# A helical minibinder against a Marinobacterium flavodoxin

The target was a flavodoxin from an unclassified Marinobacterium, a member of a family of small, flavin-carrying electron-transfer proteins. Its site combined a helical surface with neighbouring loops and offered both charged and hydrophobic side chains. None of the binders was made or tested; all structures and effects on binding are predictions.

Target sequence: MSNLLIAVGTVYGSTIDLAEEAIEVLAAMGHSAEMFMDFQTNQLNSDSILLIMTASTGMGDIPDNLMGFYCDLLDEKPDLKDQRFAIVGLGDSGYDYFNGAARRLNELLLELGAQPVAETLLVDANEHPDPAEPIASWLATFNAY

Starting binder, 86 residues: SSLIERIAERLSYEDLLVMHYRARQKTSDPEFIAAFQEFMRLFKKFENGGLEAVDEEEFDAAYEEFMRQAEKNGLDEEALLQLLNQ

Folding the sequences together gives this model.
Amino acid sequence: MSNLLIAVGTVYGSTIDLAEEAIEVLAAMGHSAEMFMDFQTNQLNSDSILLIMTASTGMGDIPDNLMGFYCDLLDEKPDLKDQRFAIVGLGDSGYDYFNGAARRLNELLLELGAQPVAETLLVDANEHPDPAEPIASWLATFNAY
Amino acid sequence: SSLIERIAERLSYEDLLVMHYRARQKTSDPEFIAAFQEFMRLFKKFENGGLEAVDEEEFDAAYEEFMRQAEKNGLDEEALLQLLNQ
Repeated sequence: MSNLLIAVGTVYGSTIDLAEEAIEVLAAMGHSAEMFMDFQTNQLNSDSILLIMTASTGMGDIPDNLMGFYCDLLDEKPDLKDQRFAIVGLGDSGYDYFNGAARRLNELLLELGAQPVAETLLVDANEHPDPAEPIASWLATFNAY
Repeated sequence: SSLIERIAERLSYEDLLVMHYRARQKTSDPEFIAAFQEFMRLFKKFENGGLEAVDEEEFDAAYEEFMRQAEKNGLDEEALLQLLNQ
């Protein structure tokens, strides 16, 4: 049983639905989870897993609602060696900058010492018109202590 | 060297992302926001594909408009660079 903090990055709101479905999947696995649209660095803690679920902008950048968290990480440079995390990127390989937001966040969290509980999942709408299915399968692989 | 190459020696696209985000905390002027976004769009094209990926006259005009809009909003070059030192 683990507690997950879901930081959502979205452009058009569609990631919110996927985060709600992820919460249901995690609950069926015996885990508690809560989603945040304005995630802050002071919410991080070693007893929880940070799950980032993010789309990218059309240029592959971090959505505005998650950009504050990214900038605060750059400023504060916290030592995250005890912070577990995982990332889902939601994108379309038909665009030049496929899943750029997820890739950028993964690089920064690893640089800060954070511990991935799974490989970053990069969902391609061209291969998975229903993103909830690959996300659910991936969540089942978590070492969620 | 070209203007875009000289800018790229000092700033990365990540720097511009941070500047753009923090500038939007200081002003909501849509003309400034759009001018900054257009400058960033062309800068990213350059980073990914070099000079052949961008029309230098188009870039120079976008940079000039971005700086004009920034100054109109109280963000001269020094103020813009200070956004990176938060």

In the starting model, binder helix 2 lay across the target's Met67, Gly68 and Cys71, with salt bridges to Asp64, Asp75 and Arg104. Binder helix 3 met the target's loop residues Met59, Asp61 and Tyr97. Each mutant was made from the running best, initially this design, and compared with it. All mutations were in the binder.

## The two contact helices

The first mutation, Asn48Gln, lengthened a helix 3 side chain that rested against the target's Tyr97 and hydrogen-bonded to it. Predicted binding was greatly reduced, and the mutant could not be placed reliably on the target. Glutamine keeps the amide, so its extra length may have been hard to accommodate.

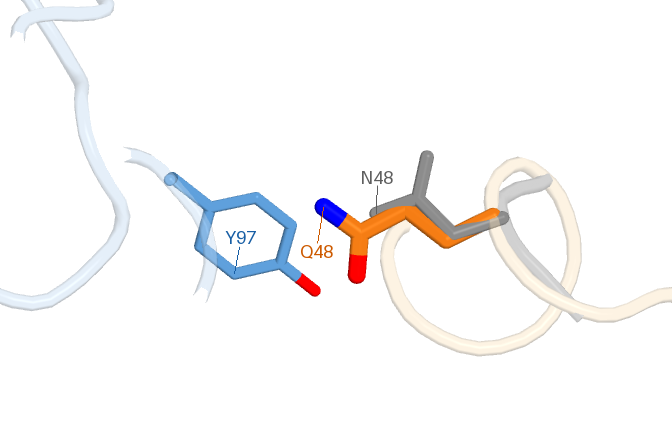
Asn48Gln beside the target's Tyr97, with the mutant overlaid on the earlier pose and the old side chain in gray, the new in orange and target residues in blue. Only one of the repeated predictions is pictured each time, with dashes for its possible hydrogen bonds; the text counts only contacts that most of the models share.

Leu17Val and Arg22His together altered helix 2, where the leucine touched the target's Asp61 and Arg104 and the arginine formed a salt bridge with Asp75. Relative to the running best, this mutant was predicted to bind far worse, with no dependable binding mode. Valine has less reach and histidine is usually uncharged; either change could have been responsible.

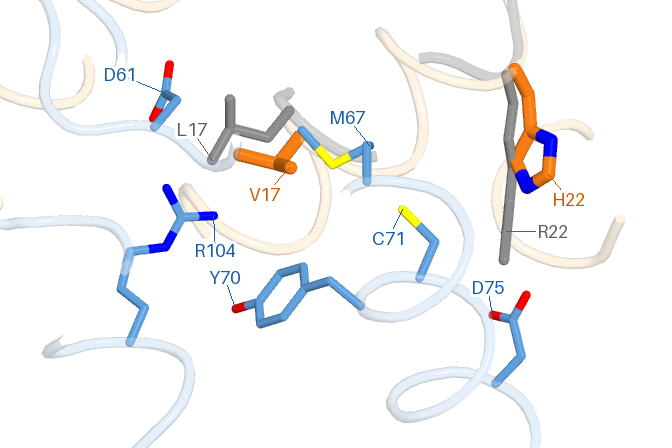
Leu17Val and Arg22His with the target's Asp61, Met67, Tyr70, Cys71, Asp75 and Arg104.

Asn48Ser shortened the partner of the target's Tyr97, while Gln82Ala changed a helix 5 residue with no lasting target contact. The binder was expected to hold about as before. Serine only grazed Tyr97, suggesting that the original hydrogen bond was dispensable.

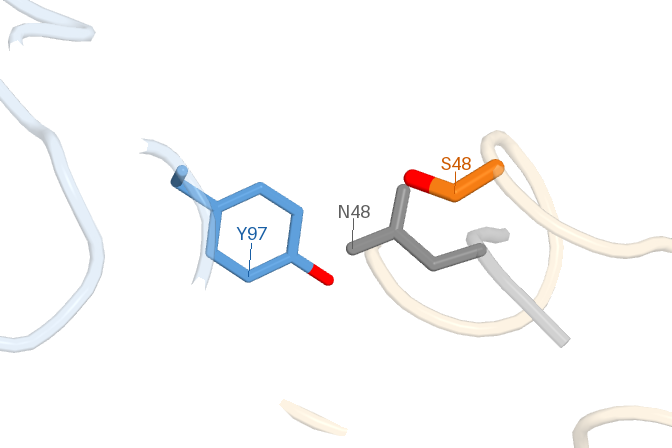
Asn48Ser next to the target's Tyr97.

Arg41Trp replaced a helix 3 arginine that leaned on the target's Met59. The mutant was predicted to be nearly indistinguishable from the running best. Tryptophan met the same methionine, so nonpolar surface, from either a long chain or a ring, apparently served here.

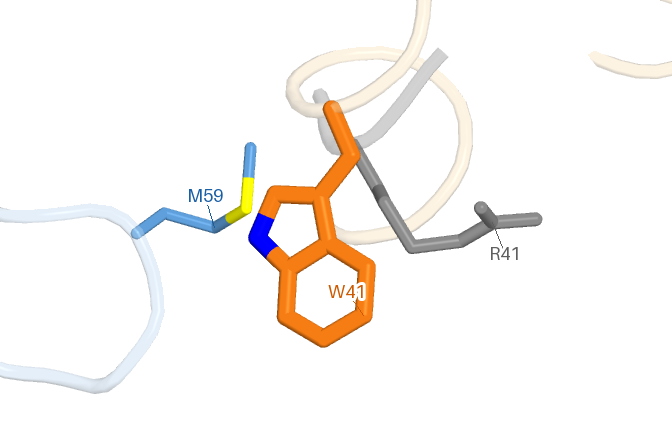
Arg41Trp and the target's Met59.

Asn48Ser, opposite the target's Tyr97, was next paired with Met19Ile, at a helix 2 position without steady target contact. Computed binding was essentially unaltered. Ile19 stayed out of the interface and Ser48 again just brushed the tyrosine, consistent with position 48 tolerating a shorter side chain better than a longer one.

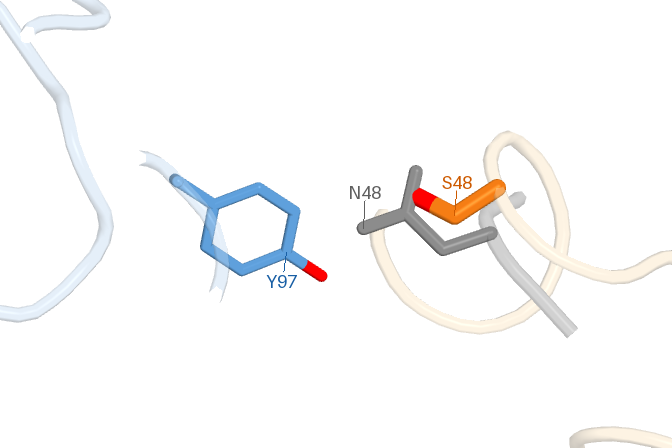
Asn48Ser and the target's Tyr97 in the mutant also carrying Met19Ile.

## The middle of helix 2

Tyr21Lys replaced the ring covering the target's Met67, Gly68 and Cys71, and Arg41Ala trimmed a side chain touching Met59. Predicted binding fell sharply, and no credible complex emerged. Glycine leaves an exposed stretch of helix that a flat ring can cover better than a flexible, charged lysine, although the loss of Arg41 may also have contributed.

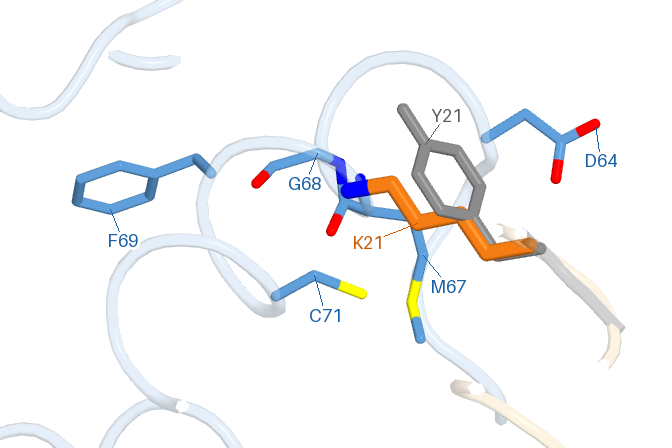
Tyr21Lys, overlaid on the earlier pose, with the target's Asp64, Met67, Gly68, Phe69 and Cys71.

Leu17Arg introduced a positive charge where leucine lay against the target's Asp61 and Arg104. This mutant was predicted to bind worse than the running best, and its position on the target was uncertain. Repulsion from Arg104, or the cost of burying a charge, may have outweighed any attraction to Asp61.

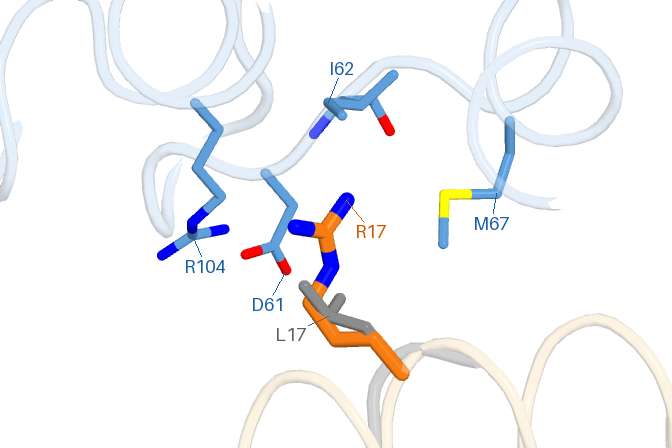
Leu17Arg among the target's Asp61, Ile62, Met67 and Arg104.

Leu17Met changed the same residue between the target's Asp61 and Arg104, accompanied by Phe46Tyr at a helix 3 position with no steady target contact. The binder was expected to bind much more tightly and became the running best. Met17 kept leucine's partners and also reached Met67 and Tyr70, while the binder's Tyr21 gained contact with Asp64. A flexible, unbranched hydrophobic chain plausibly filled this space better. Tyr46 remained outside the interface, but an indirect contribution could not be excluded.

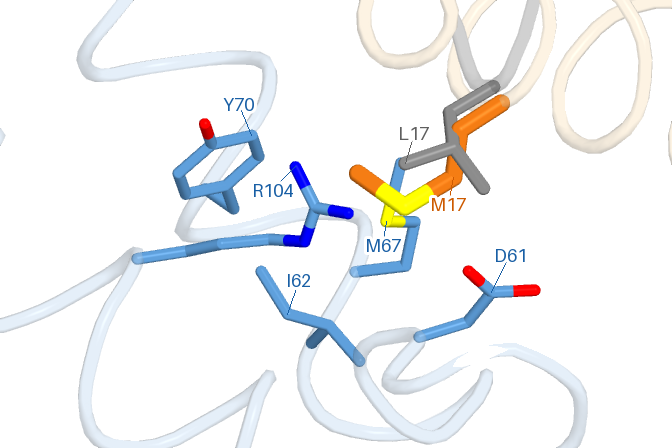
Leu17Met with the target's Asp61, Ile62, Met67, Tyr70 and Arg104.

## Around the target's Asp61 and Arg104

Glu14Lys reversed the charge of a helix 2 residue that hydrogen-bonded to the target's Tyr70 and paired with Arg104. Alongside it, Lys44Leu replaced a helix 3 lysine touching Met59 and Tyr97, close to the like charge of Arg104. The mutant was predicted to bind much like the running best. Lys14 exchanged the polar bonds for packing against Tyr70 and Leu74, and Leu44 kept the lysine's packing without its repulsion. A loss and a gain may have cancelled, and neither mutation was retained.

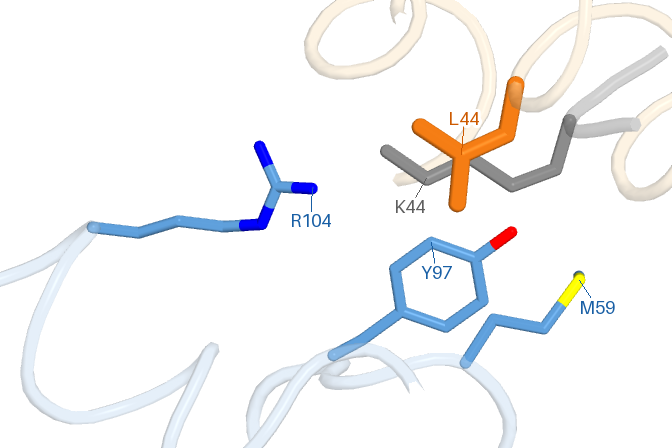
Lys44Leu with the target's Met59, Tyr97 and Arg104.

Glu14Gln neutralized the partner of the target's Tyr70 and Arg104, while Leu84Phe enlarged a helix 5 residue that grazed Asp75. Computed binding was reduced. Gln14 kept the hydrogen bond to Tyr70 and touched Leu74 but lacked the salt bridge, and Phe84 made no steady contact. The binder's Lys44 also traded packing against Met59 for a hydrogen bond to its backbone. The lost salt bridge was a possible cause, though the preceding mutant had lacked it without a net penalty.

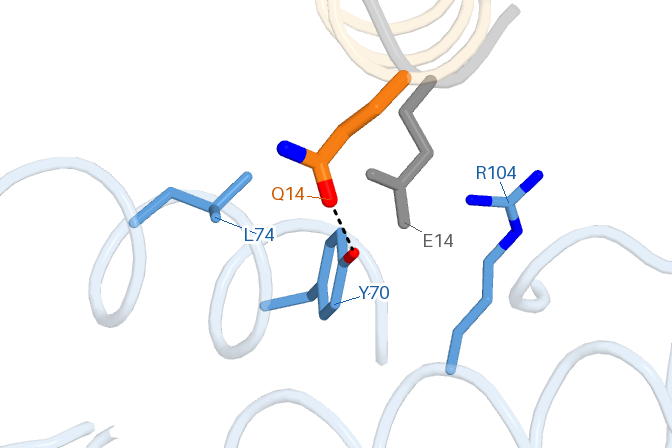
Glu14Gln near the target's Tyr70, Leu74 and Arg104.

Met17Glu placed an acid where methionine contacted the target's Asp61, Met67, Tyr70 and Arg104. Predicted binding declined. Glutamate formed a salt bridge with Arg104 and a hydrogen bond to the Ile62 backbone, but lost Tyr70 and sat near the negative Asp61. With opposite target charges flanking this position, a charge of either sign seemed to meet repulsion.

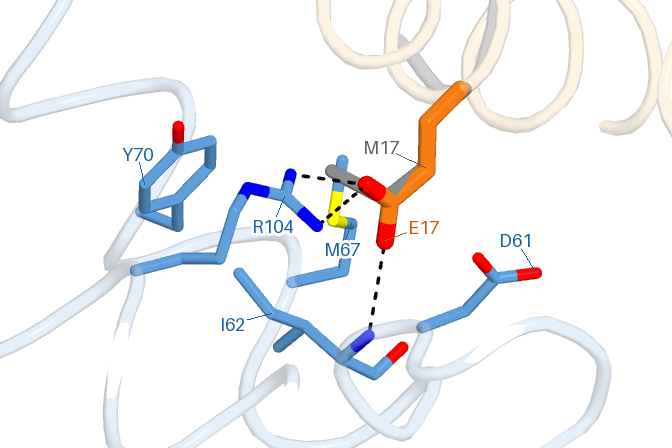
Met17Glu with the target's Asp61, Ile62, Met67, Tyr70 and Arg104.

Met40Arg changed a helix 3 residue without steady target contact, and Lys44Leu again replaced the lysine lying against the target's Met59 and Tyr97, near Arg104. This mutant was predicted to bind better and became the running best. Arg40 lay along Met59 and formed a salt bridge with Asp61, while Leu44 preserved the packing without the like charge. Together they apparently moved a positive charge to a more suitable place, although their separate shares were unknown.

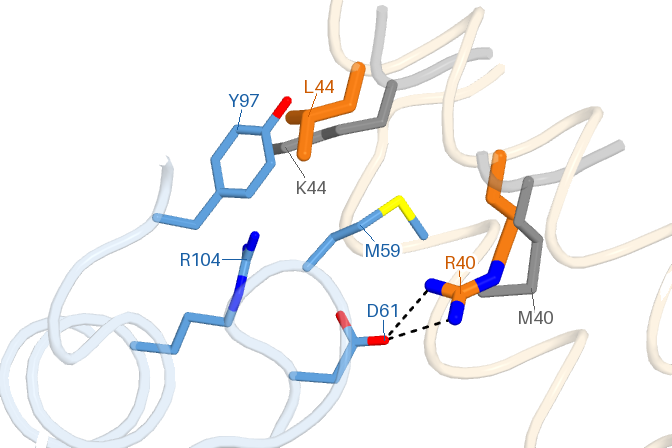
Met40Arg and Lys44Leu with the target's Met59, Asp61, Tyr97 and Arg104.

Met17Glu was repeated in this background, where methionine still touched the target's Asp61, Met67, Tyr70 and Arg104. The binder was expected to hold more loosely. The same polar bonds formed, with the same loss of Tyr70 and closeness to Asp61, again suggesting that they could not replace a neutral, hydrophobic fit.

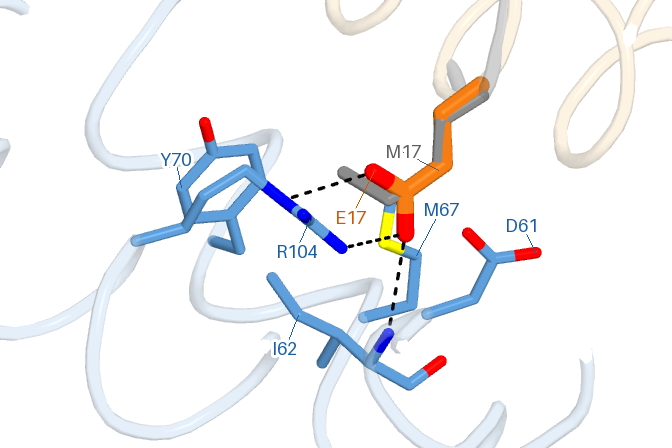
Met17Glu in the Arg40 and Leu44 background, with the target's Asp61, Ile62, Met67, Tyr70 and Arg104.

Tyr13Val removed a helix 2 ring that touched the target's Met59 and Arg104 and hydrogen-bonded to Asp61. Arg40Gln simultaneously neutralized the residue lying along Met59 and paired with Asp61. The prediction was for looser binding than the running best. Val13 only skimmed Arg104, and Gln40 kept Met59 but offered Asp61 a hydrogen bond instead of a salt bridge. The binder's Glu14 also shifted from Tyr70 toward Arg104 and Glu107. Both mutations eroded contacts with Asp61, so either might explain the decline.

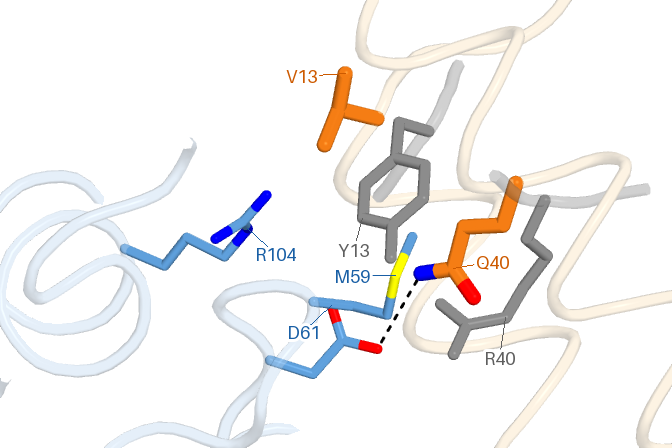
Tyr13Val and Arg40Gln with the target's Met59, Asp61 and Arg104.

## The target's Gly68 patch and Met59 loop

Tyr21Ser removed the ring lying over the target's Asp64, Met67, Gly68 and Cys71, while Gln37Arg changed a helix 3 residue that grazed Met59. Modelled binding was severely reduced, with no trustworthy placement on the target. Serine is probably too small to cover this patch, though here too the change at position 21 was not examined alone.

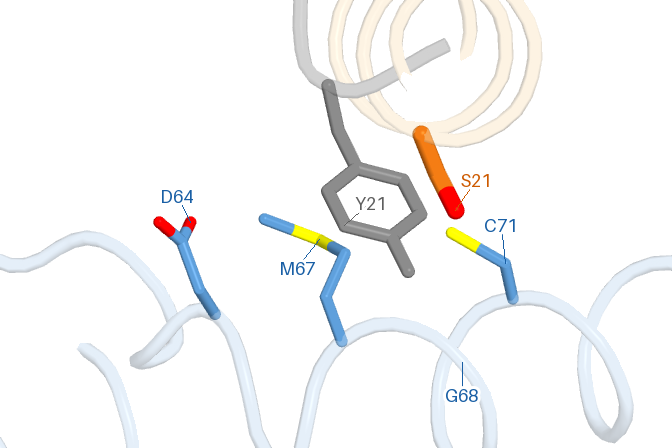
Tyr21Ser over the target's Asp64, Met67, Gly68 and Cys71.

Gln37Asp put a short acid at the same marginal contact with the target's Met59. Predicted binding improved, and this mutant became the running best. Asp37 still scarcely met Met59. Elsewhere in the binder, Met17 gained Ile62, Tyr13 lost Met59, and Glu14 left Tyr70 to pair with Arg104, near the like charge of Glu107. The local contacts did not explain the gain; aspartate may have steadied the binder's nearby Arg40 or Arg41.

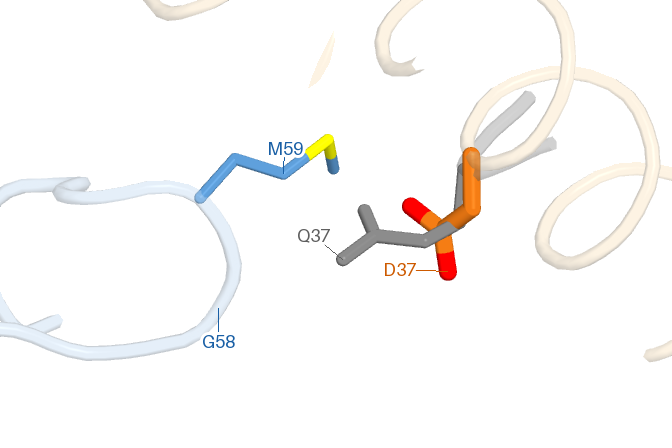
Gln37Asp beside the target's Gly58 and Met59.

Asp37Ser and Leu84Ala shortened side chains that lightly touched the target's Met59 and Asp75, respectively. Relative to the running best, the mutant was predicted to bind worse. Neither new residue made steady target contact. Such faint contacts hardly accounted for the decline, which may have arisen within the binder.

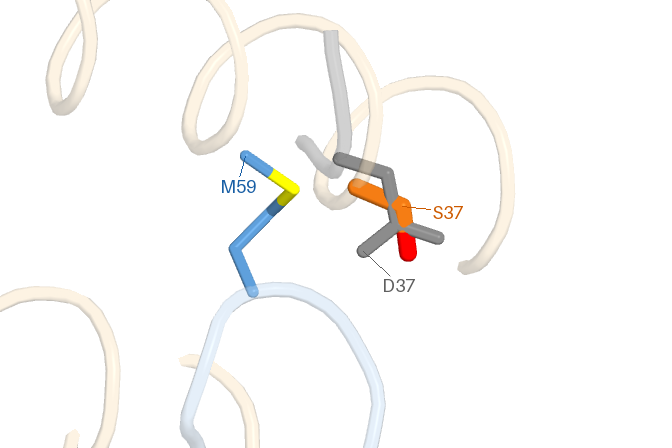
Asp37Ser near the target's Met59.

## The interface as a whole

The best design overall carried Leu17Met, Gln37Asp, Met40Arg, Lys44Leu and Phe46Tyr. It was predicted to bind far better than the starting design, with a confidently modelled interface.

Final sequence: SSLIERIAERLSYEDLMVMHYRARQKTSDPEFIAAFDEFRRLFLKYENGGLEAVDEEEFDAAYEEFMRQAEKNGLDEEALLQLLNQ

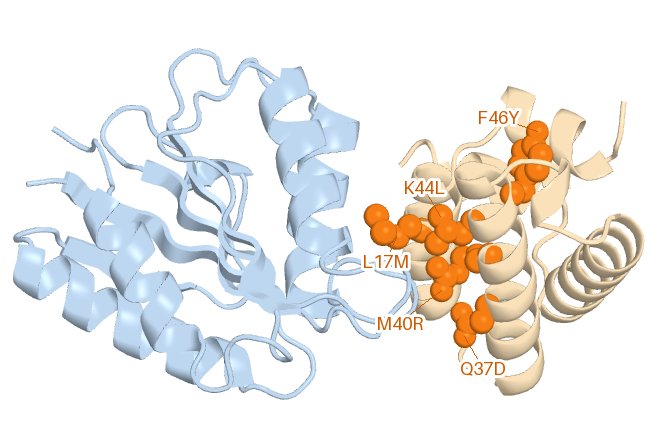
The final complex, with the target in pale blue, the binder in pale orange and side chains differing from the start as orange spheres.

On binder helix 2, the predictions favored a flexible, neutral hydrophobic residue at position 17, with methionine reaching the target's Asp61, Ile62, Met67, Tyr70 and Arg104. They also favored keeping Tyr21 over the target's Met67 and Cys71, with Val18 beside it. Around this core, the binder's Tyr13, Glu14, Arg22 and Arg24 supplied polar partners for the target's Asp61, Arg104, Asp75 and Asp64, respectively, though none was varied alone.

On binder helix 3, the predictions favored Arg40 against the target's Met59 and Asp61, combined with a neutral Leu44 against Tyr97, and aspartate at position 37. Position 41 accepted arginine or tryptophan, and position 48 asparagine or serine. They argued against a charge at position 17, lengthening Asn48 to glutamine and, on the evidence of paired mutations, giving up the ring at position 21 or shrinking the side chains at positions 13 and 17.